Nanobody design against an Aneurinibacillus Spo0E domain protein

The target, an aspartyl-phosphate phosphatase Spo0E domain protein from Aneurinibacillus: MNREECNHMSLAVEIEQKRSIMVEVAKQKNFNLSHPDVLRASQELDRLIEKQMKQIRKRNEQTESR

The starting nanobody: QVQLVESGGGLAQAGGSLRLSCAASGRSFNIGIAAWFRQPPGKEREFVAAGVWSDGSTYYADSVKGRFTISRDNAKNTVYLQMNSLKPEDTAVYYCAALVTDYDEYYRTTGYWGQGTQVTVSS

Structure prediction before any mutation:
């Protein structure tokens, strides 16, 4: 696994960890999915997803045409 | 956009049963958490049941334990609430809430609420 694939795997792991935190926050807020803390966790996850999408675009731009 | 649509409400007799469905309309998504809430006439919305897909755990309000069962059909992206041994006190508008991961929106995860379905239990 090259360095770029290792970085992608690490970000993917971080995303799933943050998704798990969002689930735990939802549990703590009695599944009120509109609670500010649940919304905040969703926004943190969104930032990581945006970062992942930028890495995917960067990798695709490095791929030669077939 | 994802939309949650409840169905299966209606009139039931005390001691009877109903099954509510909460279907997520749209393409390519996954429900990670689903919950049911209800609002009895003249009262605040209250928690009924929840399911967490990642670990399979379920949660129930004390007033419905042993009578209601939350379940999911992954193939249909549908959540169910099986309501048995219904009582007049179960009369309420039932709302579905779900934490949905949308594969077409970069795996974004957002909470959604349905519009509600009326359940009326007569003596």
């Amino acid at each position: 696994m090259n360095r770029e694939e290792c970085n992608h795997m690490s970000l993917a792991v971080e995303i799933e960890q943050k998704r798990s935190i969002m689930v735990e926050v939802a549990k703590q807020k009695n599944f009120n999915l509109s609670h500010p803390d649940v919304l905040r966790a969703s926004q943190e996850l969104d930032r990581l997803i945006e970062k992942q999408m930028k890495q995917i675009r960067k990798r695709n731009e490095q791929t030669e045409s077939r | 956009q994802v939309q949650l649509v409840e169905s299966g409400g209606g009139l039931a007799q005390a001691g009877g049963s109903l099954r509510l469905s909460c279907a997520a309309s749209g393409r390519s998504f996954n429900i990670g958490i689903a919950a049911w809430f209800r609002q009895p006439p003249g009262k605040e919305r209250e928690f009924v049941a929840a399911g967490v897909w990642s670990d399979g755990s379920t949660y129930y309000a004390d007033s419905v334990k042993g009578r209601f069962t939350i379940s999911r059909d992954n193939a249909k992206n549908t959540v169910y609430l099986q309501m048995n041994s219904l009582k007049p006190e179960d009369t309420a508008v039932y709302y579905c809430a779900a934490l949905v991961t949308d594969y077409d929106e970069y795996y974004r995860t957002t909470g959604y609420w349905g519009q509600g379905t009326q359940v009326t239990v007569s003596s």

The site spanned two helical stretches of the target and the loop between them. R19, M22, V23, A26 and K27 lay on the first stretch, and N30 to S34 in the loop, including the hydrophobic F31 and L33. The second stretch ran from V38 to M53, mixing polar S42, D46 and E50 with nonpolar L45, I49 and M53. Numbering is sequential along each chain and follows no antibody scheme.

In the starting binder, I33 of CDR1, framework F37 and F47, and A50, V52 and Y59 of CDR2 surrounded target F31. CDR3 reached both helical stretches, and framework W113 hydrogen-bonded to target S34. All structures and binding effects described here were computed, and none was measured.

1. The Y106F variant was predicted to bind about as strongly as the starting design. Removing the hydroxyl from this CDR3 residue exchanged packing on target M53 for a faint contact with target E50, while binder L99 gained target V38. Neither the hydroxyl nor that M53 contact seemed essential, and the change was not kept.

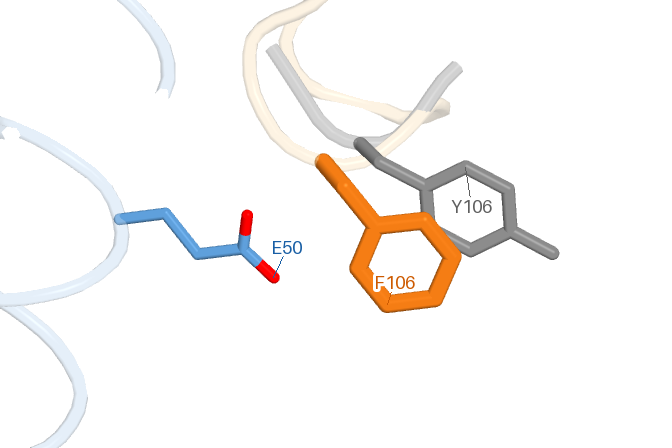
Y106F near target E50, with the old binder laid onto the new pose, the old side chain gray, the new one orange and the target's residues blue. The close-ups each come from a single predicted structure, whose polar contacts are dashed; the discussion ignores those that don't recur across predictions.

2. For G32L/Y106I, the modelled interface bound better, making it the best design so far. In CDR1, G32 had made no steady contact, whereas leucine lay against target M22. In CDR3, I106 gave up the tyrosine's contact with target M53. Binder L99 also gained target V38, and binder V52 lost target F31. Covering the nonpolar methionine was a plausible source of the gain, though neither change was tested alone.

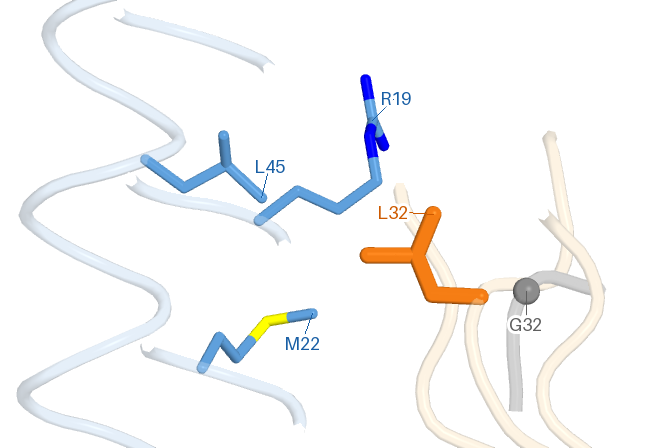
G32L with target R19, M22 and L45, the old binder laid onto the new pose.

3. The Y107R/G111F variant was expected to lose affinity and was dropped. In CDR3, Y107 had rested on target I49 and M53, but arginine met target E50 instead. F111 filled space against target L33 and S34, while binder W113 lost its hydrogen bond to S34 and binder L99 left target V38. Either uncovering the hydrophobic patch or crowding the loop could have been responsible.

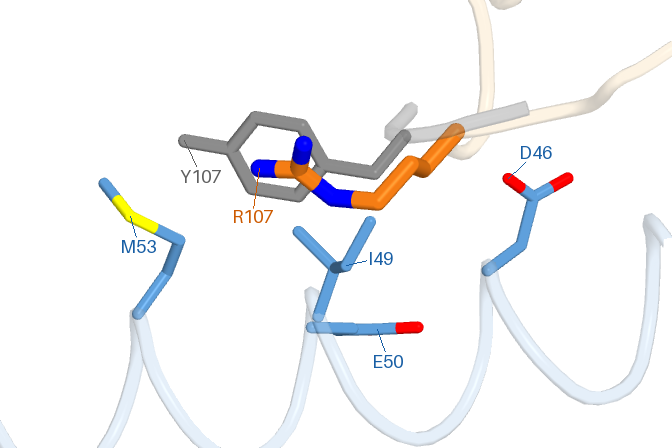
Y107R with target D46, I49, E50 and M53.

4. Y107P was predicted to bind more strongly and was carried forward. Proline kept the tyrosine's contacts with target I49 and M53 and added target E50. Its compact ring may have fitted the helix surface more closely, and its restricted backbone may have helped hold CDR3 in a suitable shape.

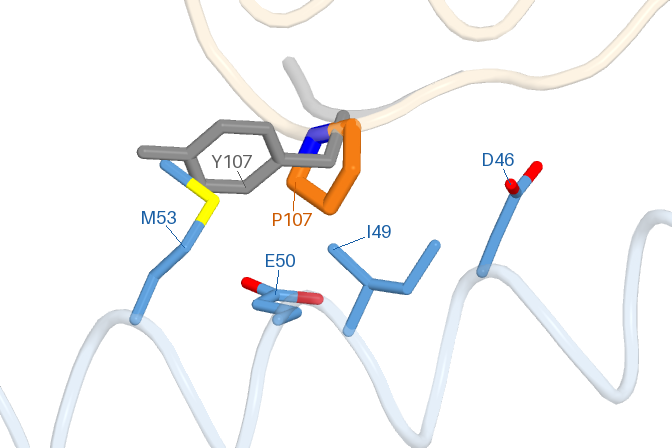
Y107P with target D46, I49, E50 and M53.

5. For L99D/I106D, computed binding was far worse, and both CDR3 changes were discarded. Binder L99 had touched target M22, L33 and V38. Aspartate kept M22 and hydrogen-bonded to target S42, but lost the others. Position 106 went from grazing target E50 to no steady contact, and binder P107 came off target I49 and M53. Burying a charge at 99 was a likely cost, although repulsion between D106 and the acidic helix could also have contributed.

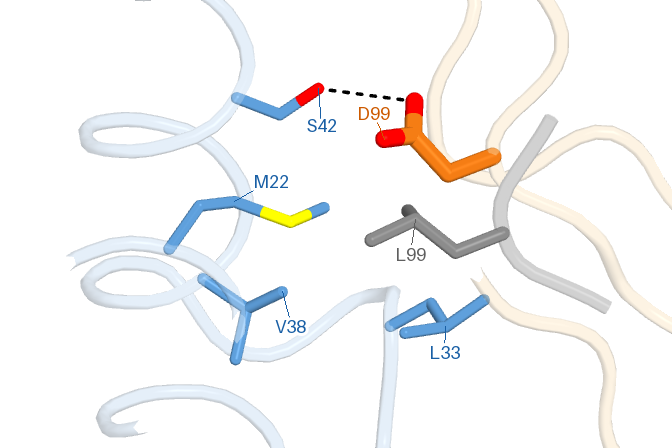
L99D with target M22, L33, V38 and S42.

6. The R108K variant was expected to keep about the affinity of the best design so far. This CDR3 arginine had formed a salt bridge with target D46 in the starting design, but by now only brushed it, as did lysine. With the charge preserved and the contact marginal, there seemed little to gain or lose. R108 stayed.

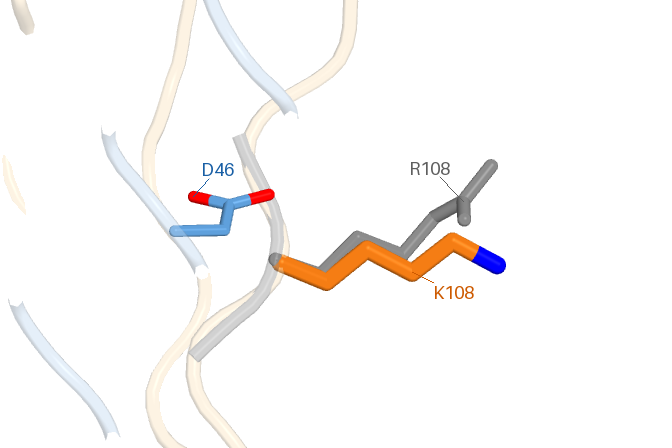
R108K near target D46.

7. Y59A was predicted to bind about as strongly and was not adopted. The CDR2 tyrosine had lain against target K27 and F31, and alanine reached only F31. Meanwhile, binder D55 formed a salt bridge with K27, and binder T109 met target M22. The aromatic ring appeared dispensable, perhaps because these contacts made up for it.

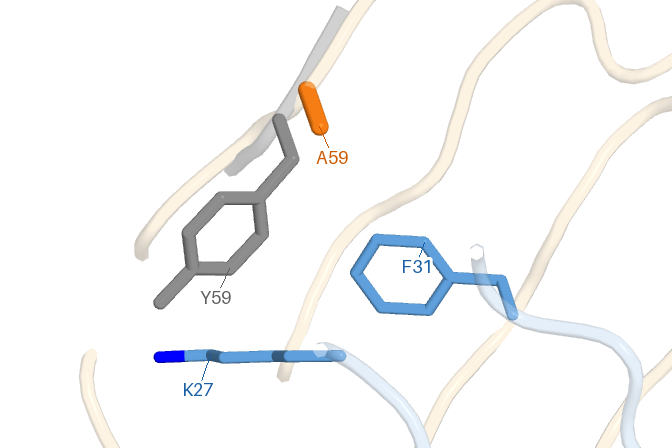
Y59A with target K27 and F31.

8. For I106Y/P107Y, which restored the starting tyrosines, the modelled interface bound worse. Y106 made no steady contact where isoleucine had skimmed target E50. Y107 kept target E50 and M53 but lacked the proline's contact with target I49. This agreed with the advantage of proline in variant 4, though position 106 may have shared in the loss. I106 and P107 remained.

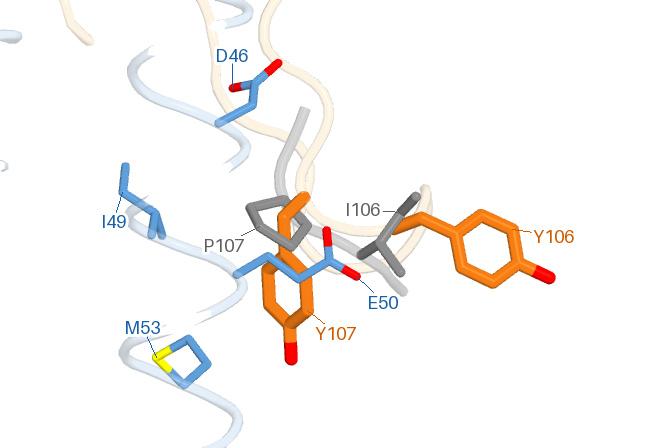
I106Y/P107Y with target D46, I49, E50 and M53.

9. The A50L/L99M variant was expected to lose a great deal of affinity and was set aside. In CDR2, leucine met target F31 as alanine had, while M99 kept target M22 and L33 but lost V38. Binder L32 gained target R19, but contacts along the target loop disappeared: binder I33 with L33, F47 with N30, and W113 with S34. This suggested that added bulk or length at one or both positions had unseated the loop.

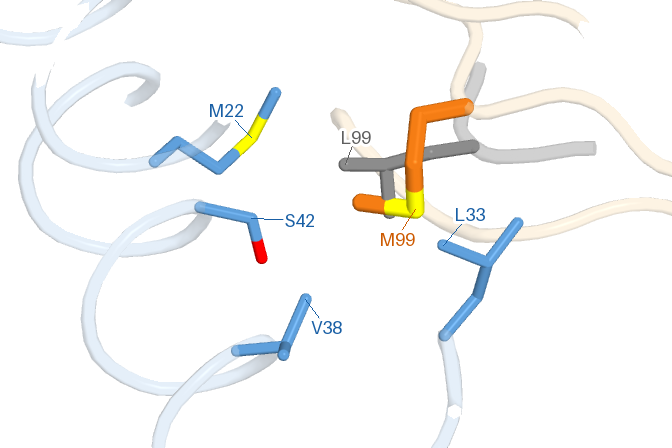
L99M with target M22, L33, V38 and S42.

10. I33T/L99F was predicted to bind far less strongly, so neither change was kept. Threonine in CDR1 retained target V23 and F31 but lost target L33. F99 still touched target L33 and V38 but traded M22 for A26, and binder W113 again lost its hydrogen bond to target S34. A smaller, polar residue at 33 and a rigid ring at 99 could each have spoiled this hydrophobic fit.

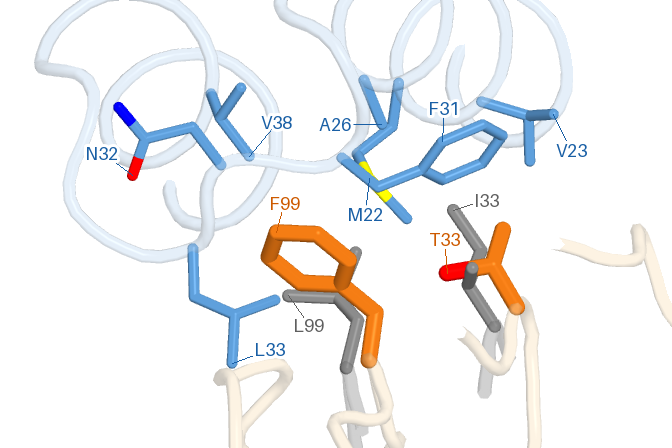
I33T/L99F with target M22, V23, A26, F31, L33 and V38.

11. For E105D/T109S, the computed interface bound better, and both CDR3 changes joined the best design so far. D105 lost the glutamate's faint contact with target M53. S109 kept the threonine's side-chain and backbone hydrogen bonds to target D46 but released target S42. Binder I33 gained target M22, binder I106 settled on target E50, and binder L99 exchanged target V38 for S42. Shorter side chains may have let the loop settle, but the contacts gave no clear explanation.

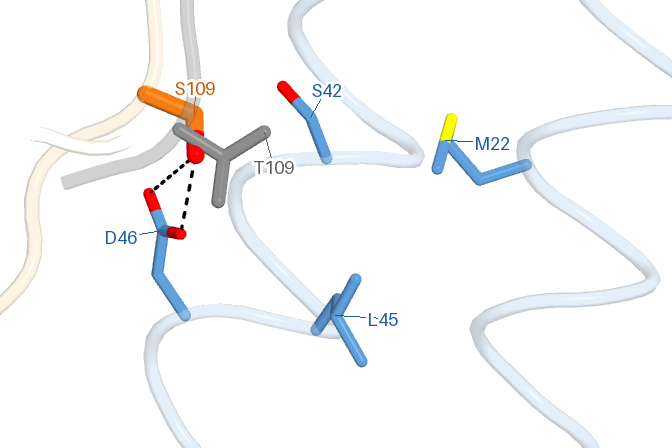
T109S with target M22, S42, L45 and D46.

12. The V52I variant was expected to leave affinity about unchanged. The extra carbon let this CDR2 residue reach target F31 as well as V23. F31 was already well surrounded, which may be why further contact brought no evident benefit. V52 was retained.

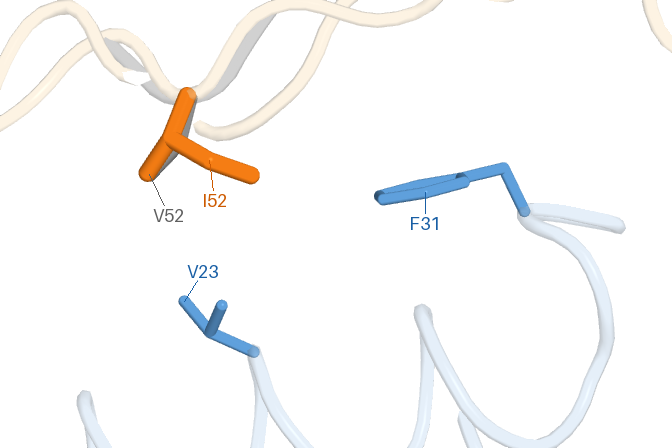
V52I with target V23 and F31.

13. L32I/Y103R was predicted to bind less strongly and was dropped. Where L32 had packed against target M22, isoleucine only grazed M22 and S42. In CDR3, R103 lost the tyrosine's contact with target M53. Binder L99 also left M22, although binder S109 gained a hydrogen bond to S42. Poorer cover of either target methionine could have explained the loss.

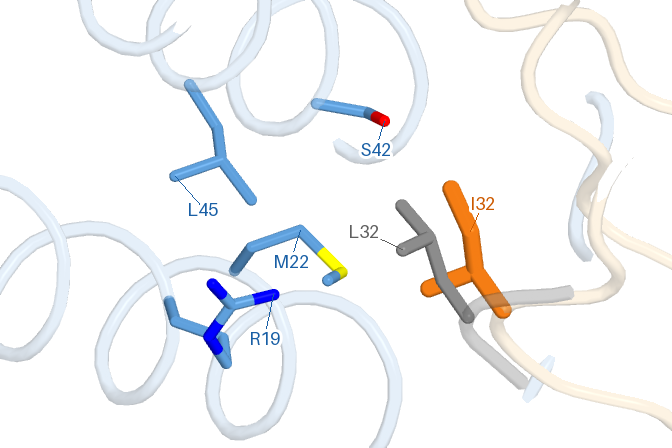
L32I with target R19, M22, S42 and L45.

14. For I33Y, modelled binding was far worse, and isoleucine stayed. Tyrosine kept the contacts with target M22, F31 and L33, added A26, and hydrogen-bonded to the F31 backbone. Around it, binder V52 replaced F37 against target F31, binder A97 and W113 met target L33, and CDR3 lost packing on target S42 and D46. The large ring probably forced a costly rearrangement, so the added contacts were a poor guide to fit.

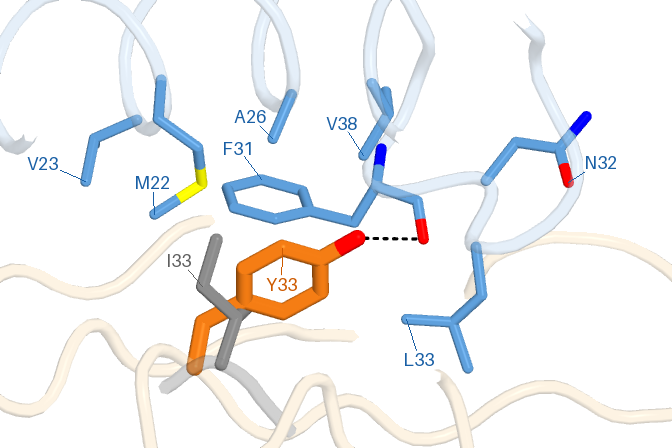
I33Y with target M22, V23, A26, F31, L33 and V38.

15. The L32K/P107G variant was expected to hold roughly the same affinity and was not carried forward. Lysine still lay along target M22, while also hydrogen-bonding to target S42 and forming a salt bridge with target D46. Glycine gave up the proline's packing on target D46, I49, E50 and M53. Binder T101 engaged D46, and binder S109 lost its backbone bond to that residue. Polar gains may have offset the lost packing, but the effects were not separated.

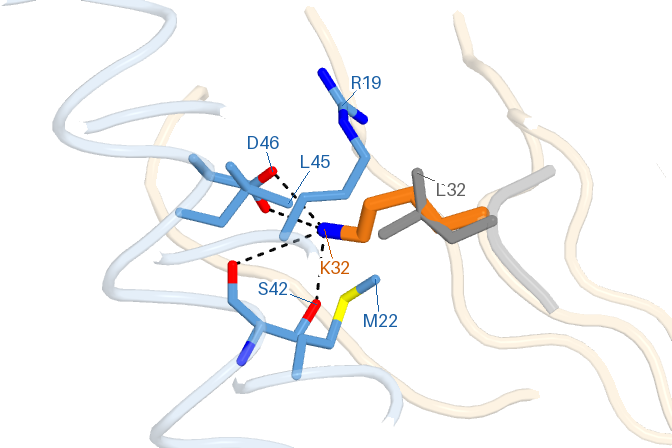
L32K with target R19, M22, S42, L45 and D46.

16. T101R was predicted to bind more strongly and was kept. The CDR3 threonine had scarcely reached target D46, whereas arginine formed a salt bridge with it and lay across target L45 and I49. Binder S109 gained a hydrogen bond to target S42. Charge pairing and packing by the long side chain apparently outweighed the nearby positive charge of target R19, along with the contacts lost between binder I33 and target M22 and between binder P107 and D46.

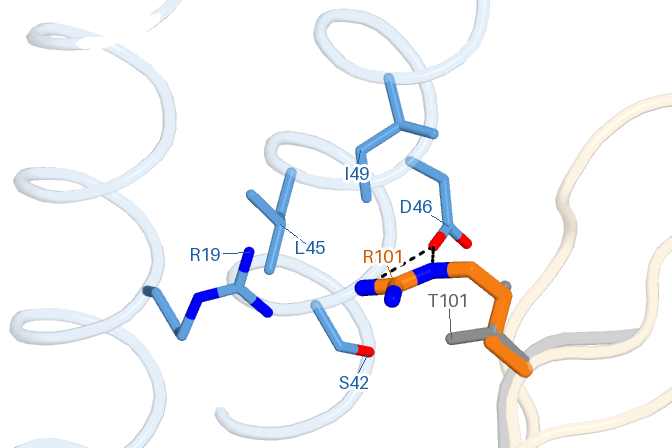
T101R with target R19, S42, L45, D46 and I49.

The best design overall was variant 16, carrying G32L/T101R/E105D/Y106I/Y107P/T109S. It was predicted to bind far better than the starting nanobody, and its interface was modelled with confidence.

Its sequence: QVQLVESGGGLAQAGGSLRLSCAASGRSFNILIAAWFRQPPGKEREFVAAGVWSDGSTYYADSVKGRFTISRDNAKNTVYLQMNSLKPEDTAVYYCAALVRDYDDIPRSTGYWGQGTQVTVSS

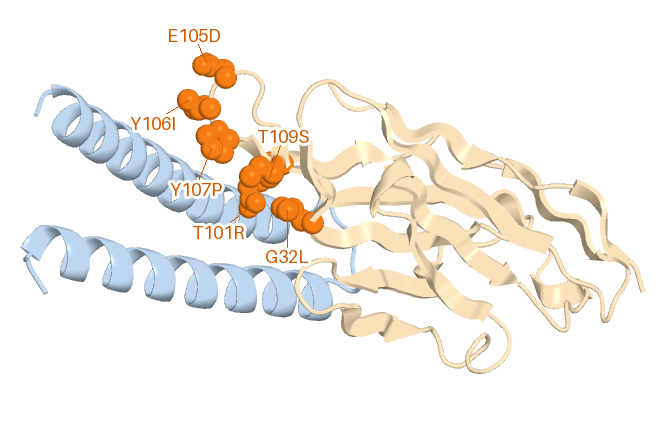
The final complex, with the target pale blue, the binder pale orange and the side chains that differ from the start as orange spheres.

At the target's M22, F31 and L33, the predictions favored closely fitted hydrophobic side chains. Binder I33, F37, F47 and A50 enclosed F31, L32 and L99 covered M22, and I33 and L99 met L33. Tyrosine at binder position 33 was very costly by itself. Every variant replacing L99 also fared far worse, though each carried a second change, and every variant that lost the hydrogen bond from binder W113 to target S34 was predicted to bind less well.

Along the target's second helical stretch, the predictions most clearly favored proline at binder position 107, against I49, E50 and M53, and arginine at 101, pairing with D46 while covering L45 and I49. Binder Y103 supplied an aromatic contact with M53, and S109, favored together with D105, offered a small hydrogen-bonding side chain to S42 and D46. Binder positions 52, 59, 106 and 108 tolerated the single changes tried. Overall, the predictions favored keeping both methionines covered, placing positive charge within reach of D46, and avoiding added bulk or polarity at binder positions 33 and 99.